A proline on a loop of 4-carboxymuconolactone decarboxylase lies at the heart of this site, followed by a run of hydrophobic residues and flanked by helices bearing charged side chains. The binder is an antibody Fv. All structures and outcomes here are computed predictions, not laboratory measurements.

Target: MQDEQSRQRAADSAGRLLGQPLVLPLGPGEPPSGQDFRDLAMVHTFGDSWTRTALDDRSRALVSVAIAAALGTHEPLRGQLRIALNVGVTKDQIVDLFIHLEAYAGAARAFDTYQVAVAVFGEHE

Starting binder: VH: QVQLVQSGAEVKKPGSSVKVSCKASGYTDDNYAISWVRQAPGQGLEYLGIISMYYRSANYNEKFKGRVTITADKSTSTAYMELSSLRSEDTAVYYCARDPAKEWFGVYNMDVWGQGTMVTVSS VL: DVVMTQSPLSLPVTLGQPASISCRSSQSLRYRDGKSLLYWFQQRPGQSPRRLIYEASNRASGVPDRFSGSGSGTDFTLKISRVEAEDVGVYYCMQNKKKPYTFGQGTKLEIK

Here is the predicted structure of the unmutated complex.
Amino acid sequence: MQDEQSRQRAADSAGRLLGQPLVLPLGPGEPPSGQDFRDLAMVHTFGDSWTRTALDDRSRALVSVAIAAALGTHEPLRGQLRIALNVGVTKDQIVDLFIHLEAYAGAARAFDTYQVAVAVFGEHE
Amino acid sequence: QVQLVQSGAEVKKPGSSVKVSCKASGYTDDNYAISWVRQAPGQGLEYLGIISMYYRSANYNEKFKGRVTITADKSTSTAYMELSSLRSEDTAVYYCARDPAKEWFGVYNMDVWGQGTMVTVSS
Amino acid sequence: DVVMTQSPLSLPVTLGQPASISCRSSQSLRYRDGKSLLYWFQQRPGQSPRRLIYEASNRASGVPDRFSGSGSGTDFTLKISRVEAEDVGVYYCMQNKKKPYTFGQGTKLEIK
């Protein structure tokens, strides 16, 4: 069970990385226990992983982008790309990441997910 | 049915602090954000910051760093904005506004506004 | 900070005539799915602001259809097809794409 201080610390971490406070609204027809999923995922991701220091924020962001891109998960990828740019990863470094991804995960996956990066680059002009 | 009700007008001396409350009603859960905006007499609107009510995590306009603190009490559905080291330039109506986040990691807009709280800073 | 510039700052209008207010941002407000993160608010005398238009062109609930928003990227327009006495007030555009959220200077609409 996640205590309230752990949730708040995770949300503060997420807020720093995203540049805005974290709000995860329940959807229509979602049971109240859907909040337990949000809290667990957030504490593990933003509280436990993103607060570690052996990888700095920029390195961790590149790892997160690569994972989301390789899995083909577009909405998470979009979020990780925004975090990456916010913590100082450059657009050129993201392009290099996708070139590297293509070499290991194949052109079809890399091309599909690169379109998400192009869209996020447009948001950051 | 959704309403934001703010605390009453305040008169303060320079150098003091003010804390304005904003109570939300008509919500079914705490997953929303409250923004704070001010308006000096005869002037436009200025953003101060925003807080997640459920997580009580705030984000601020850098212009006000060190002077603004935004907090929340989930048990009463009330957000607070405290502004310290008051100056005459801080004389303004202070509004809270809420944003119904419709999706995860969405952007916030201000669809419901409180009635405003006049804060007057004078010696 | 994203600078929001409104024109005109004062807008006297005869009852029943159209009105048009321009808003320009210093940076593109285009976001995902072709949306532009531009909002219009109305502040009647002595009242709190009220949201009229969200995401450049969508009318908020309860807003009369004589109000419409258009534009994308950096250039946006609020139009009132036939001004009524209750439309008196100050109109603000706002962007929420980049922090801090910023507002235009306001356009004061008056009945001539």
């Amino acid at each position: 069970m996640q205590d309230e201080q752990s949730r708040q610390r995770a949300a503060d971490s997420a807020g720093r990385l995203l540049g805005q406070p974290l709000v995860l609204p329940l959807g229509p027809g979602e049971p109240p226990s859907g909040q337990d999923f949000r809290d667990l995922a957030m504490v593990h991701t933003f509280g436990d992983s993103w607060t570690r220091t052996a990888l700095d924020d920029r390195s961790r962001a590149l790892v997160s982008v690569a994972i989301a891109a390789a899995l083909g998960t577009h909405e998470p990828l979009r979020g990780q790309l925004r975090i990456a740019l916010n913590v100082g990863v450059t657009k050129d470094q993201i392009v290099d990441l996708f070139i590297h991804l293509e070499a290991y995960a194949g052109a079809a996956r890399a091309f599909d997910t690169y379109q998400v990066a192009v869209a996020v680059f447009g948001e950051h002009e | 049915q959704v309403q934001l009700v703010q605390s009453g007008a305040e008169v303060k001396k320079p150098g003091s602090s003010v804390k304005v409350s904003c109570k939300a009603s008509g919500y079914t859960d705490d997953n929303y954000a409250i923004s704070w905006v001010r308006q000096a007499p005869g002037q436009g609107l200025e953003y101060l910051g925003i807080i997640s009510m459920y997580y009580r995590s705030a984000n601020y306009n850098e212009k006000f760093k060190g002077r603004v603190t935004i907090t929340a009490d989930k048990s009463t559905s009330t957000a607070y904005m405290e502004l310290s080291s008051l100056r005459s330039e801080d004389t303004a109506v202070y509004y809270c506004a809420r944003d119904p986040a419709k999706e995860w990691f969405g952007v916030y807009n201000m669809d419901v506004w409180g009635q405003g709280t006049m804060v007057t800073v004078s010696s | 900070d994203v600078v929001m510039t409104q024109s005109p700052l004062s807008l006297p209008v005869t009852l029943g005539q159209p009105a048009s207010i321009s808003c320009r941002s210093s940076q593109s407000l285009r976001y995902r799915d072709g949306k532009s993160l531009l909002y219009w608010f109305q502040q009647r005398p002595g009242q709190s602001p009220r949201r009229l238009i969200y995401e450049a062109s969508n009318r908020a609930s309860g807003v009369p259809d004589r109000f419409s928003g258009s534009g994308s990227g950096t250039d946006f327009t609020l139009k009132i097809s036939r001004v009524e006495a209750e439309d008196v007030g100050v109109y603000y555009c706002m962007q929420n794409k980049k922090k801090p959220y910023t507002f235009g200077q306001g356009t004061k609409l008056e009945i001539k």

Binder residues carry HC (heavy chain) or LC (light chain), while unmarked residues, like that proline, Pro21, are the target's. Numbering is sequential along each chain. Each round alters the template, the best design so far.

## Round 1

Will the target be bound less tightly after swapping HC alanine 101 to proline and LC arginine 32 to tyrosine? No, predicted binding is about equally tight, so the template stays. HC Pro101 keeps alanine's contacts with Val23 and Pro25. LC Tyr32 gives up a salt bridge to Glu75 but escapes repulsion from Arg78 and Arg82, possibly an even trade.

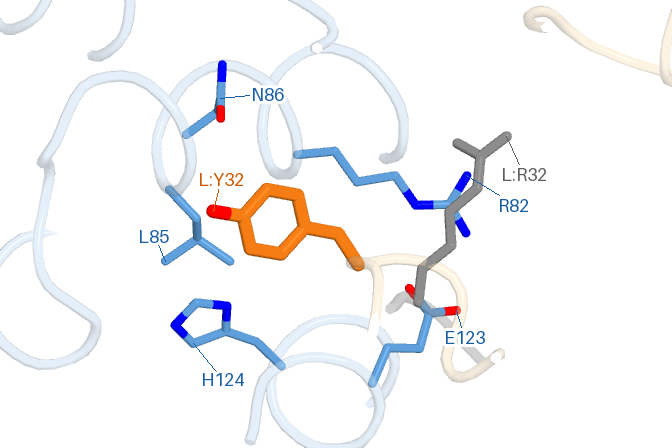
LC arginine 32 (gray, overlaid on the new pose) to tyrosine (orange), with target Arg82, Leu85, Asn86 and His124 in blue. These views use one predicted model apiece and draw its polar contacts as dashes; the discussion ignores those that don't recur across predictions.

## Round 2

Would swapping HC tyrosine 55 to asparagine and HC serine 57 to phenylalanine strengthen the binder's grip? No, the predicted grip weakens greatly, and no reliable pose emerges. In the template's CDR-H2, the tyrosine lies against Arg7, Ala11 and Leu22, while the serine hydrogen-bonds to Asp12. Lost packing, crowding or both may be responsible.

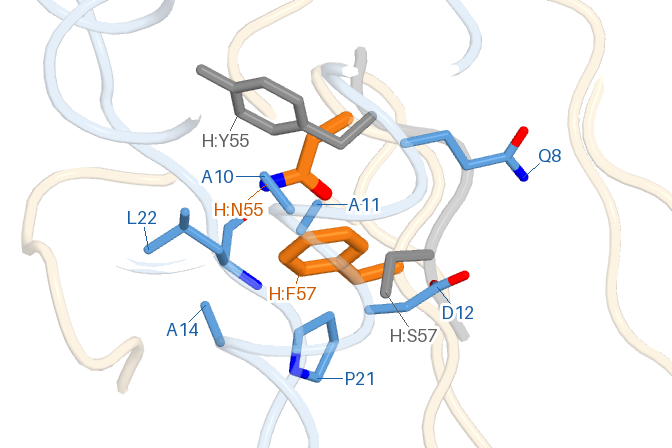
HC tyrosine 55 to asparagine and serine 57 to phenylalanine, overlaid on the template's pose near Ala11, Asp12 and Leu22.

## Round 3

Could swapping HC tyrosines 54 and 108 to phenylalanine and LC tyrosine 31 to histidine cost some grip? Yes, the modelled grip loosens. Lacking hydroxyls, HC Phe54 loses the hydrogen bond to Asp39, and HC Phe108 those to the Pro21 and Val23 backbone. LC His31 lets go of Arg82. No single loss can be blamed.

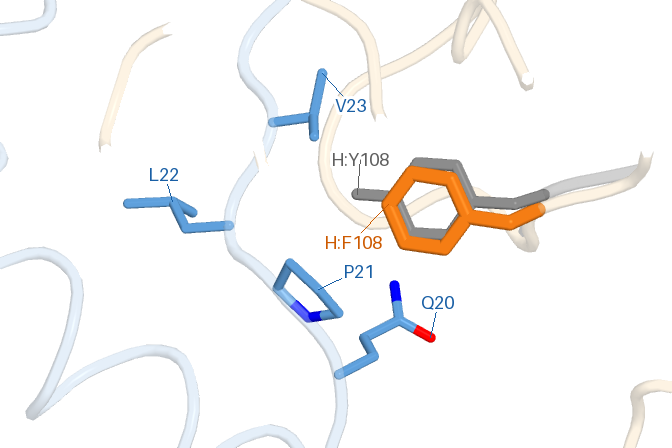
HC tyrosine 108 to phenylalanine, with Gln20, Pro21 and Val23.

## Round 4

Will the target be bound less tightly after swapping HC tyrosine 55 to aspartate and LC arginine 32 to leucine? Yes, far less tightly in the prediction, which finds no dependable pose. Aspartate puts a negative charge where tyrosine bonded to Asp39, plausibly causing repulsion, and leucine cannot pair with Glu75.

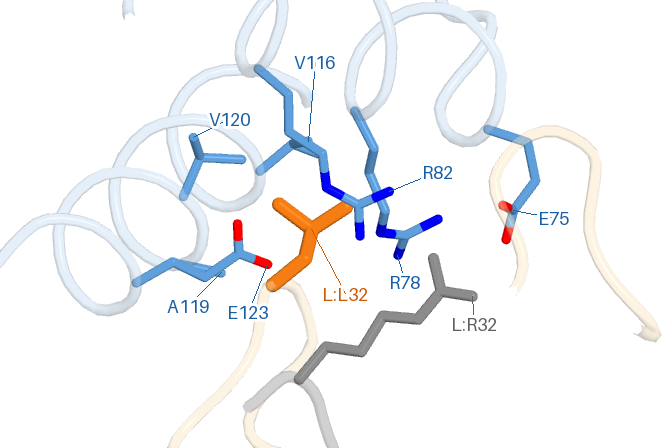
LC arginine 32 to leucine, with Glu75, Arg78 and Arg82.

## Round 5

Would swapping HC tyrosine 55 to lysine and LC arginine 32 to phenylalanine strengthen the grip? No, computed binding is much weaker, and the pose is uncertain. Lysine could in principle complement Asp39, so the result hints that charge cannot replace the ring's packing, though the LC swap may contribute.

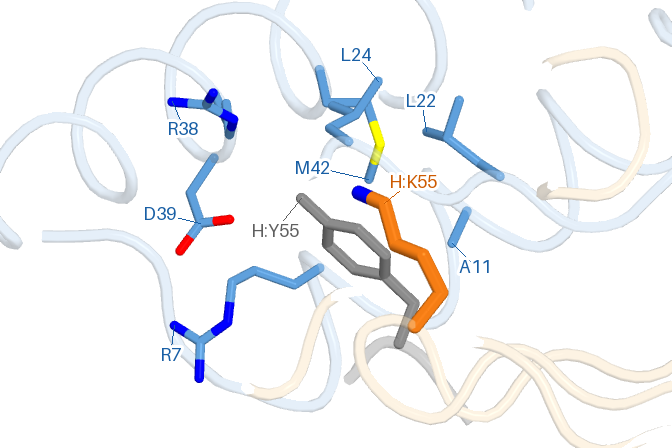
HC tyrosine 55 to lysine, overlaid on the template's pose near Arg7, Leu22 and Asp39.

## Round 6

Could swapping HC isoleucine 50 to valine and HC asparagine 59 to serine cost some grip? No, the predicted grip stays about as before, and neither swap is kept. Both smaller CDR-H2 side chains still reach Pro21, which may be why losing some contact with Gln20 and, elsewhere, Arg82 is tolerated.

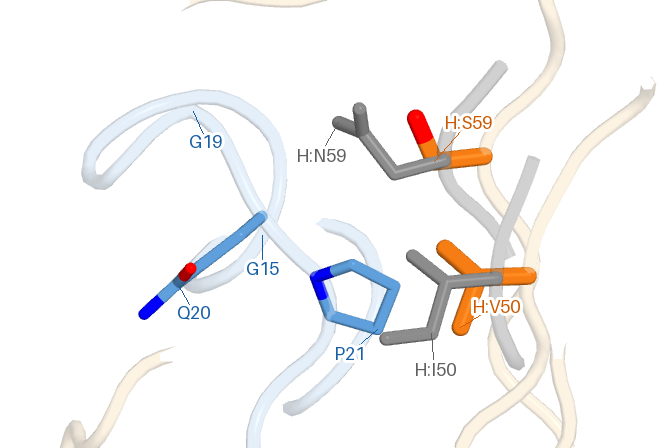
HC isoleucine 50 to valine and asparagine 59 to serine, with Gln20 and Pro21.

## Round 7

Will the target be held less tightly after swapping HC tyrosine 54 to phenylalanine and LC arginine 32 to tyrosine? Yes, far less tightly by prediction, with no trustworthy pose. The hydroxyl that bonds to Asp39 and the charge that pairs with Glu75 vanish together. Each swap appears earlier in a design that fares better, so the combination may matter.

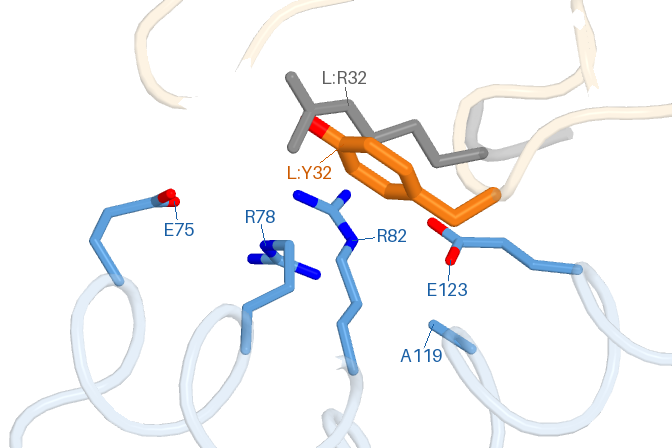
LC arginine 32 to tyrosine, with Glu75, Arg78 and Arg82.

## Round 8

Would swapping HC serine 57 to leucine and HC tyrosine 108 to glycine strengthen binding? No, expected binding falls sharply, and the binder cannot be reliably placed. Leucine cannot reproduce serine's side-chain bond to Asp12, and glycine leaves no side chain to cover Pro21 and Val23.

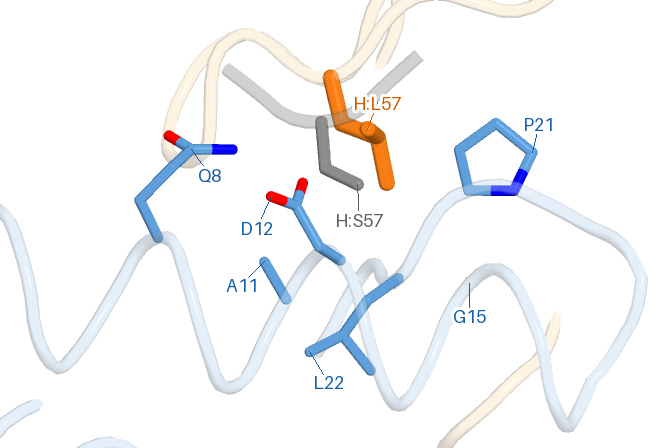
HC serine 57 to leucine, with Ala11 and Asp12.

## Round 9

Could swapping HC lysine 102 to asparagine and LC tyrosine 31 to serine cost some grip? Yes, the predicted grip loosens, leaving the pose in doubt. The lysine only grazes Pro25, whereas the CDR-L1 tyrosine rests against Arg82 and Glu123, making its removal the likelier cause.

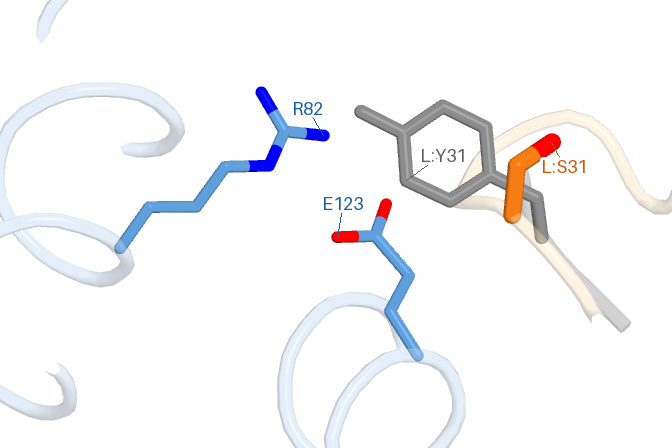
LC tyrosine 31 to serine, with Arg82 and Glu123.

## Round 10

Will the target be bound less tightly after swapping HC asparagine 31 to arginine and HC tyrosine 108 to leucine? No, it is predicted to be bound more tightly, and both swaps enter the template. In CDR-H1, HC Arg31 keeps the hydrogen bond to Gln35 and packs there instead of on Leu24 and Pro25. HC Leu108 forfeits tyrosine's bonds to the target backbone but still covers Pro21 and Val23, suggesting that hydrophobic contact suffices. Neither swap can claim the gain alone.

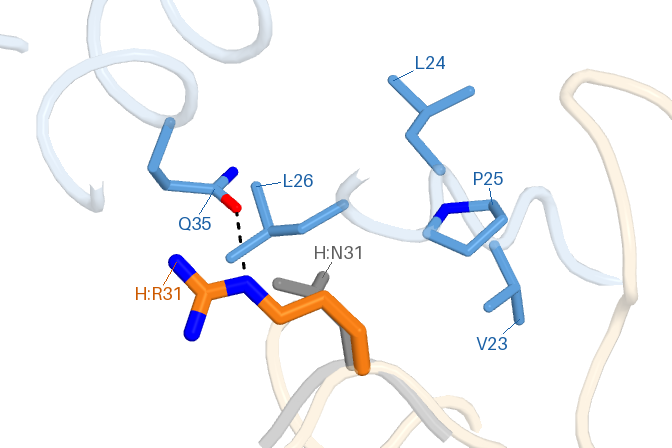
HC asparagine 31 to arginine, with Leu24, Pro25 and Gln35.

## Round 11

Would swapping HC serine 52 to methionine, HC tyrosine 55 to proline and LC arginine 32 to lysine strengthen the grip? No, the modelled grip is far weaker, with no convincing pose. Proline removes the ring lying against Arg7 and Ala11 and may distort CDR-H2, while methionine may crowd Pro21 and Leu22. Lysine preserves the charge facing Glu75.

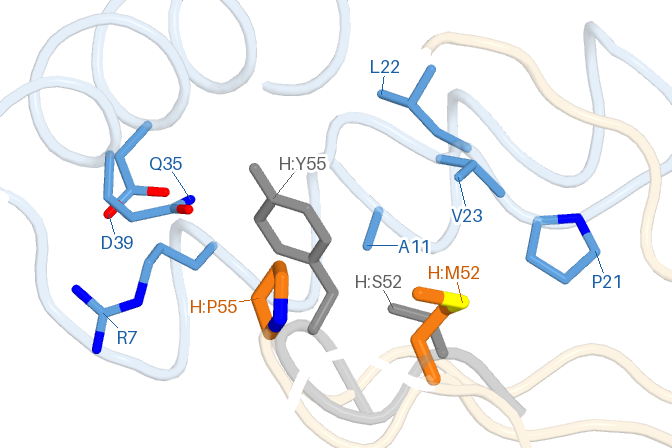
HC tyrosine 55 to proline and serine 52 to methionine, with Arg7, Ala11 and Leu22.

## Round 12

Could swapping HC isoleucine 50 to aspartate and HC phenylalanine 105 to proline cost some grip? Yes, the computed grip loosens. In CDR-H3, phenylalanine spans Leu18, Leu22 and Phe46, but proline reaches only Leu18. HC Trp104 takes up the vacated contacts and leaves Phe37 and Arg38. HC Asp50 still meets Pro21, probably a poor partner for a charge.

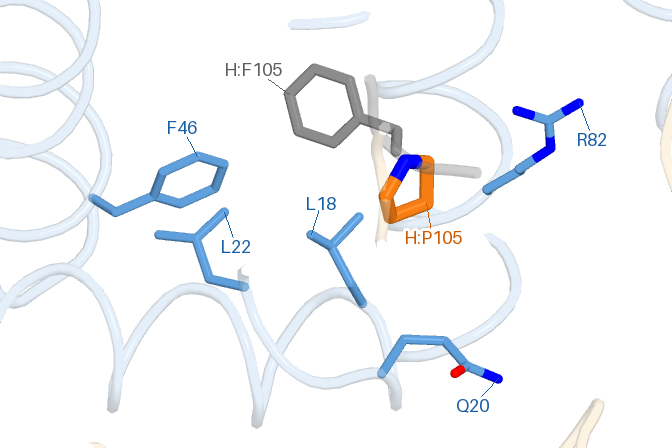
HC phenylalanine 105 to proline, with Leu18, Leu22 and Phe46.

## Round 13

Will the target be held less tightly after swapping HC alanine 58 to lysine and HC glycine 106 to leucine? Yes, less tightly as modelled. HC Leu106 adds packing against Pro21 and Val23, and HC Lys58 merely brushes Gln8 and Asp12. However, HC Ser57 trades its Asp12 bonds for contacts with Pro21 and Leu22, a shift that may outweigh the added packing.

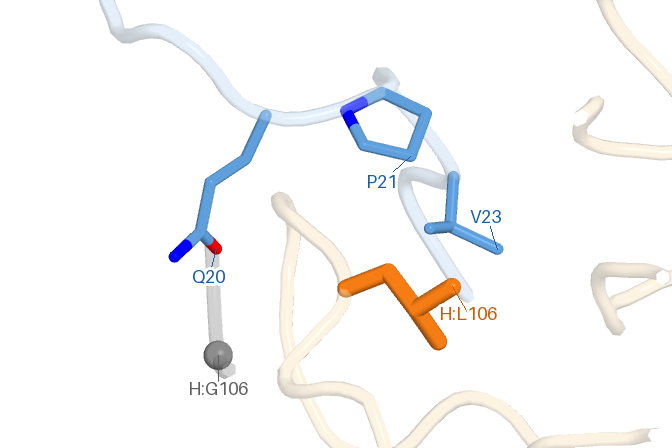
HC glycine 106 to leucine, with the template overlaid on the new pose near Pro21 and Val23.

## Round 14

Would swapping HC tyrosine 54 to methionine and HC alanine 101 to tyrosine strengthen binding? No, predicted binding weakens greatly, and the pose is unresolved. Methionine lacks the ring and hydroxyl that engage Arg7, Gln35 and Asp39, and tyrosine may be too large for alanine's place beside Val23.

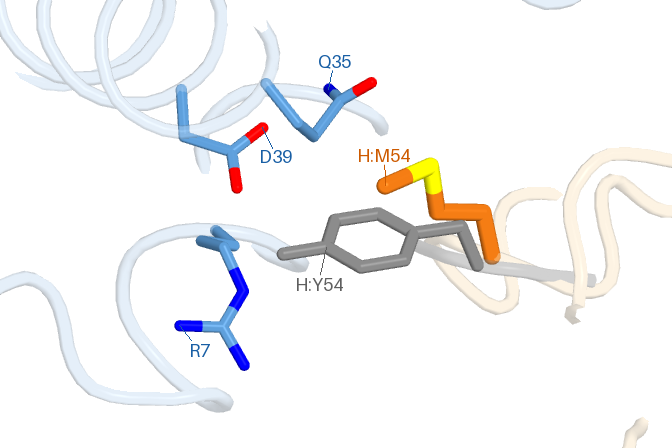
HC tyrosine 54 to methionine, with Arg7, Gln35 and Asp39.

## Round 15

Could swapping HC arginine 56 to lysine and LC tyrosine 31 to leucine cost some grip? Yes, the expected grip loosens. HC Lys56 retains the Glu4 salt bridge, but LC Leu31 loses touch with Arg82 and Glu123. HC Trp104 also loses its Pro25 bond and its packing against Phe37 and Arg38. These losses plausibly explain the decline.

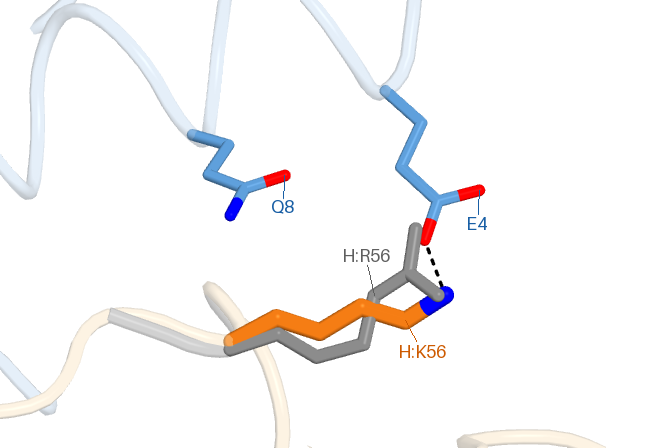
HC arginine 56 to lysine, with Glu4 and Gln8.

## Round 16

Will the target be bound less tightly after swapping HC arginine 56 to glycine, HC methionine 110 to isoleucine and LC lysine 99 to serine? No, more tightly by prediction, and all three join the template. HC Gly56 keeps the backbone bond to Gln8 but drops the Glu4 salt bridge, LC Ser99 loses a bond to Gly19, and HC Ile110 makes no lasting target contact. HC Tyr54 and HC Tyr55 lose their Asp39 bonds, the former bonding to Gln35 instead. The contacts do not explain the gain.

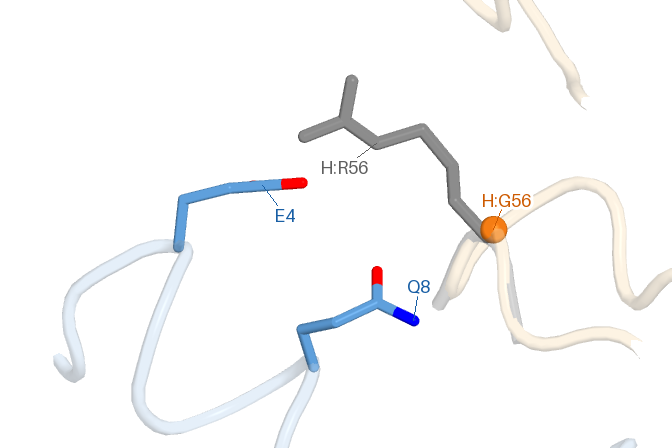
HC arginine 56 to glycine, with Glu4 and Gln8.

## Round 17

Would swapping HC methionine 53 to isoleucine and HC valine 107 to proline strengthen the grip? Yes, predicted binding strengthens, and both swaps are kept. Before and after, HC position 53 has no stable target contact and HC position 107 only skims Gln20. Yet HC Tyr54 regains its Asp39 bond and HC Ser57 adds one to Asp12's backbone, so these more constrained residues may act by shaping their loops.

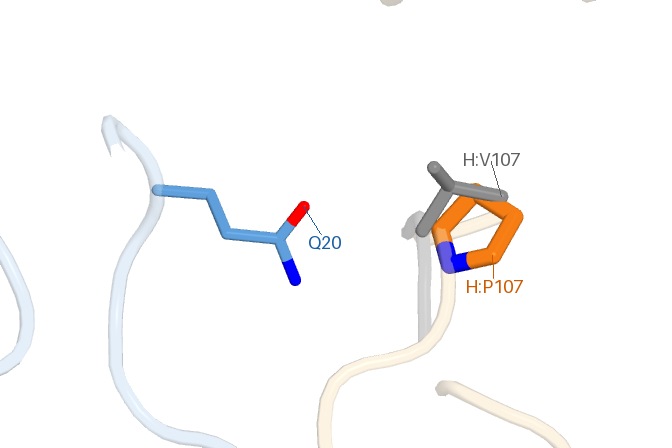
HC valine 107 to proline, with Gln20.

## What the target wants

The best design carries the swaps of rounds 10, 16 and 17 and is predicted to bind far better than the start.

Final binder: VH: QVQLVQSGAEVKKPGSSVKVSCKASGYTDDRYAISWVRQAPGQGLEYLGIISIYYGSANYNEKFKGRVTITADKSTSTAYMELSSLRSEDTAVYYCARDPAKEWFGPLNIDVWGQGTMVTVSS VL: DVVMTQSPLSLPVTLGQPASISCRSSQSLRYRDGKSLLYWFQQRPGQSPRRLIYEASNRASGVPDRFSGSGSGTDFTLKISRVEAEDVGVYYCMQNKKSPYTFGQGTKLEIK

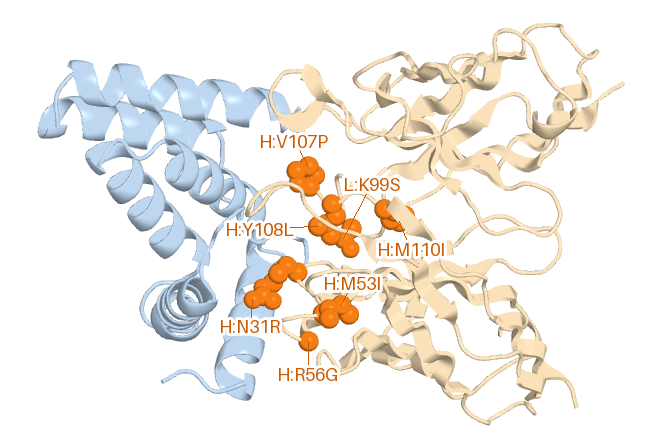
The final complex, with the target pale blue, the binder pale orange and side chains that differ from the start as orange spheres.

The predictions favor hydrophobic cover for the target's loop: HC Ile50 and HC Leu108 at Pro21, HC Trp104 along Leu24 and Pro25, and HC Phe105 among Leu18, Leu22 and Phe46. Against the helices, they favor tyrosine at HC 54 to bond with Gln35 and Asp39, tyrosine at HC 55 to pack against Arg7 and Ala11, a small hydrogen-bonding serine at HC 57 for Asp12, and tyrosine at LC 31 beside Arg82.

Every design replacing one of those three tyrosines or that serine fares worse, although the swaps always come in groups, so individual roles remain inferences. Bulk at HC 57 or HC 106, charge at HC 50 and stripping the side chain from HC 108 also look best avoided. The Glu4 salt bridge appears dispensable, and loop positions with little direct contact are worth exploring.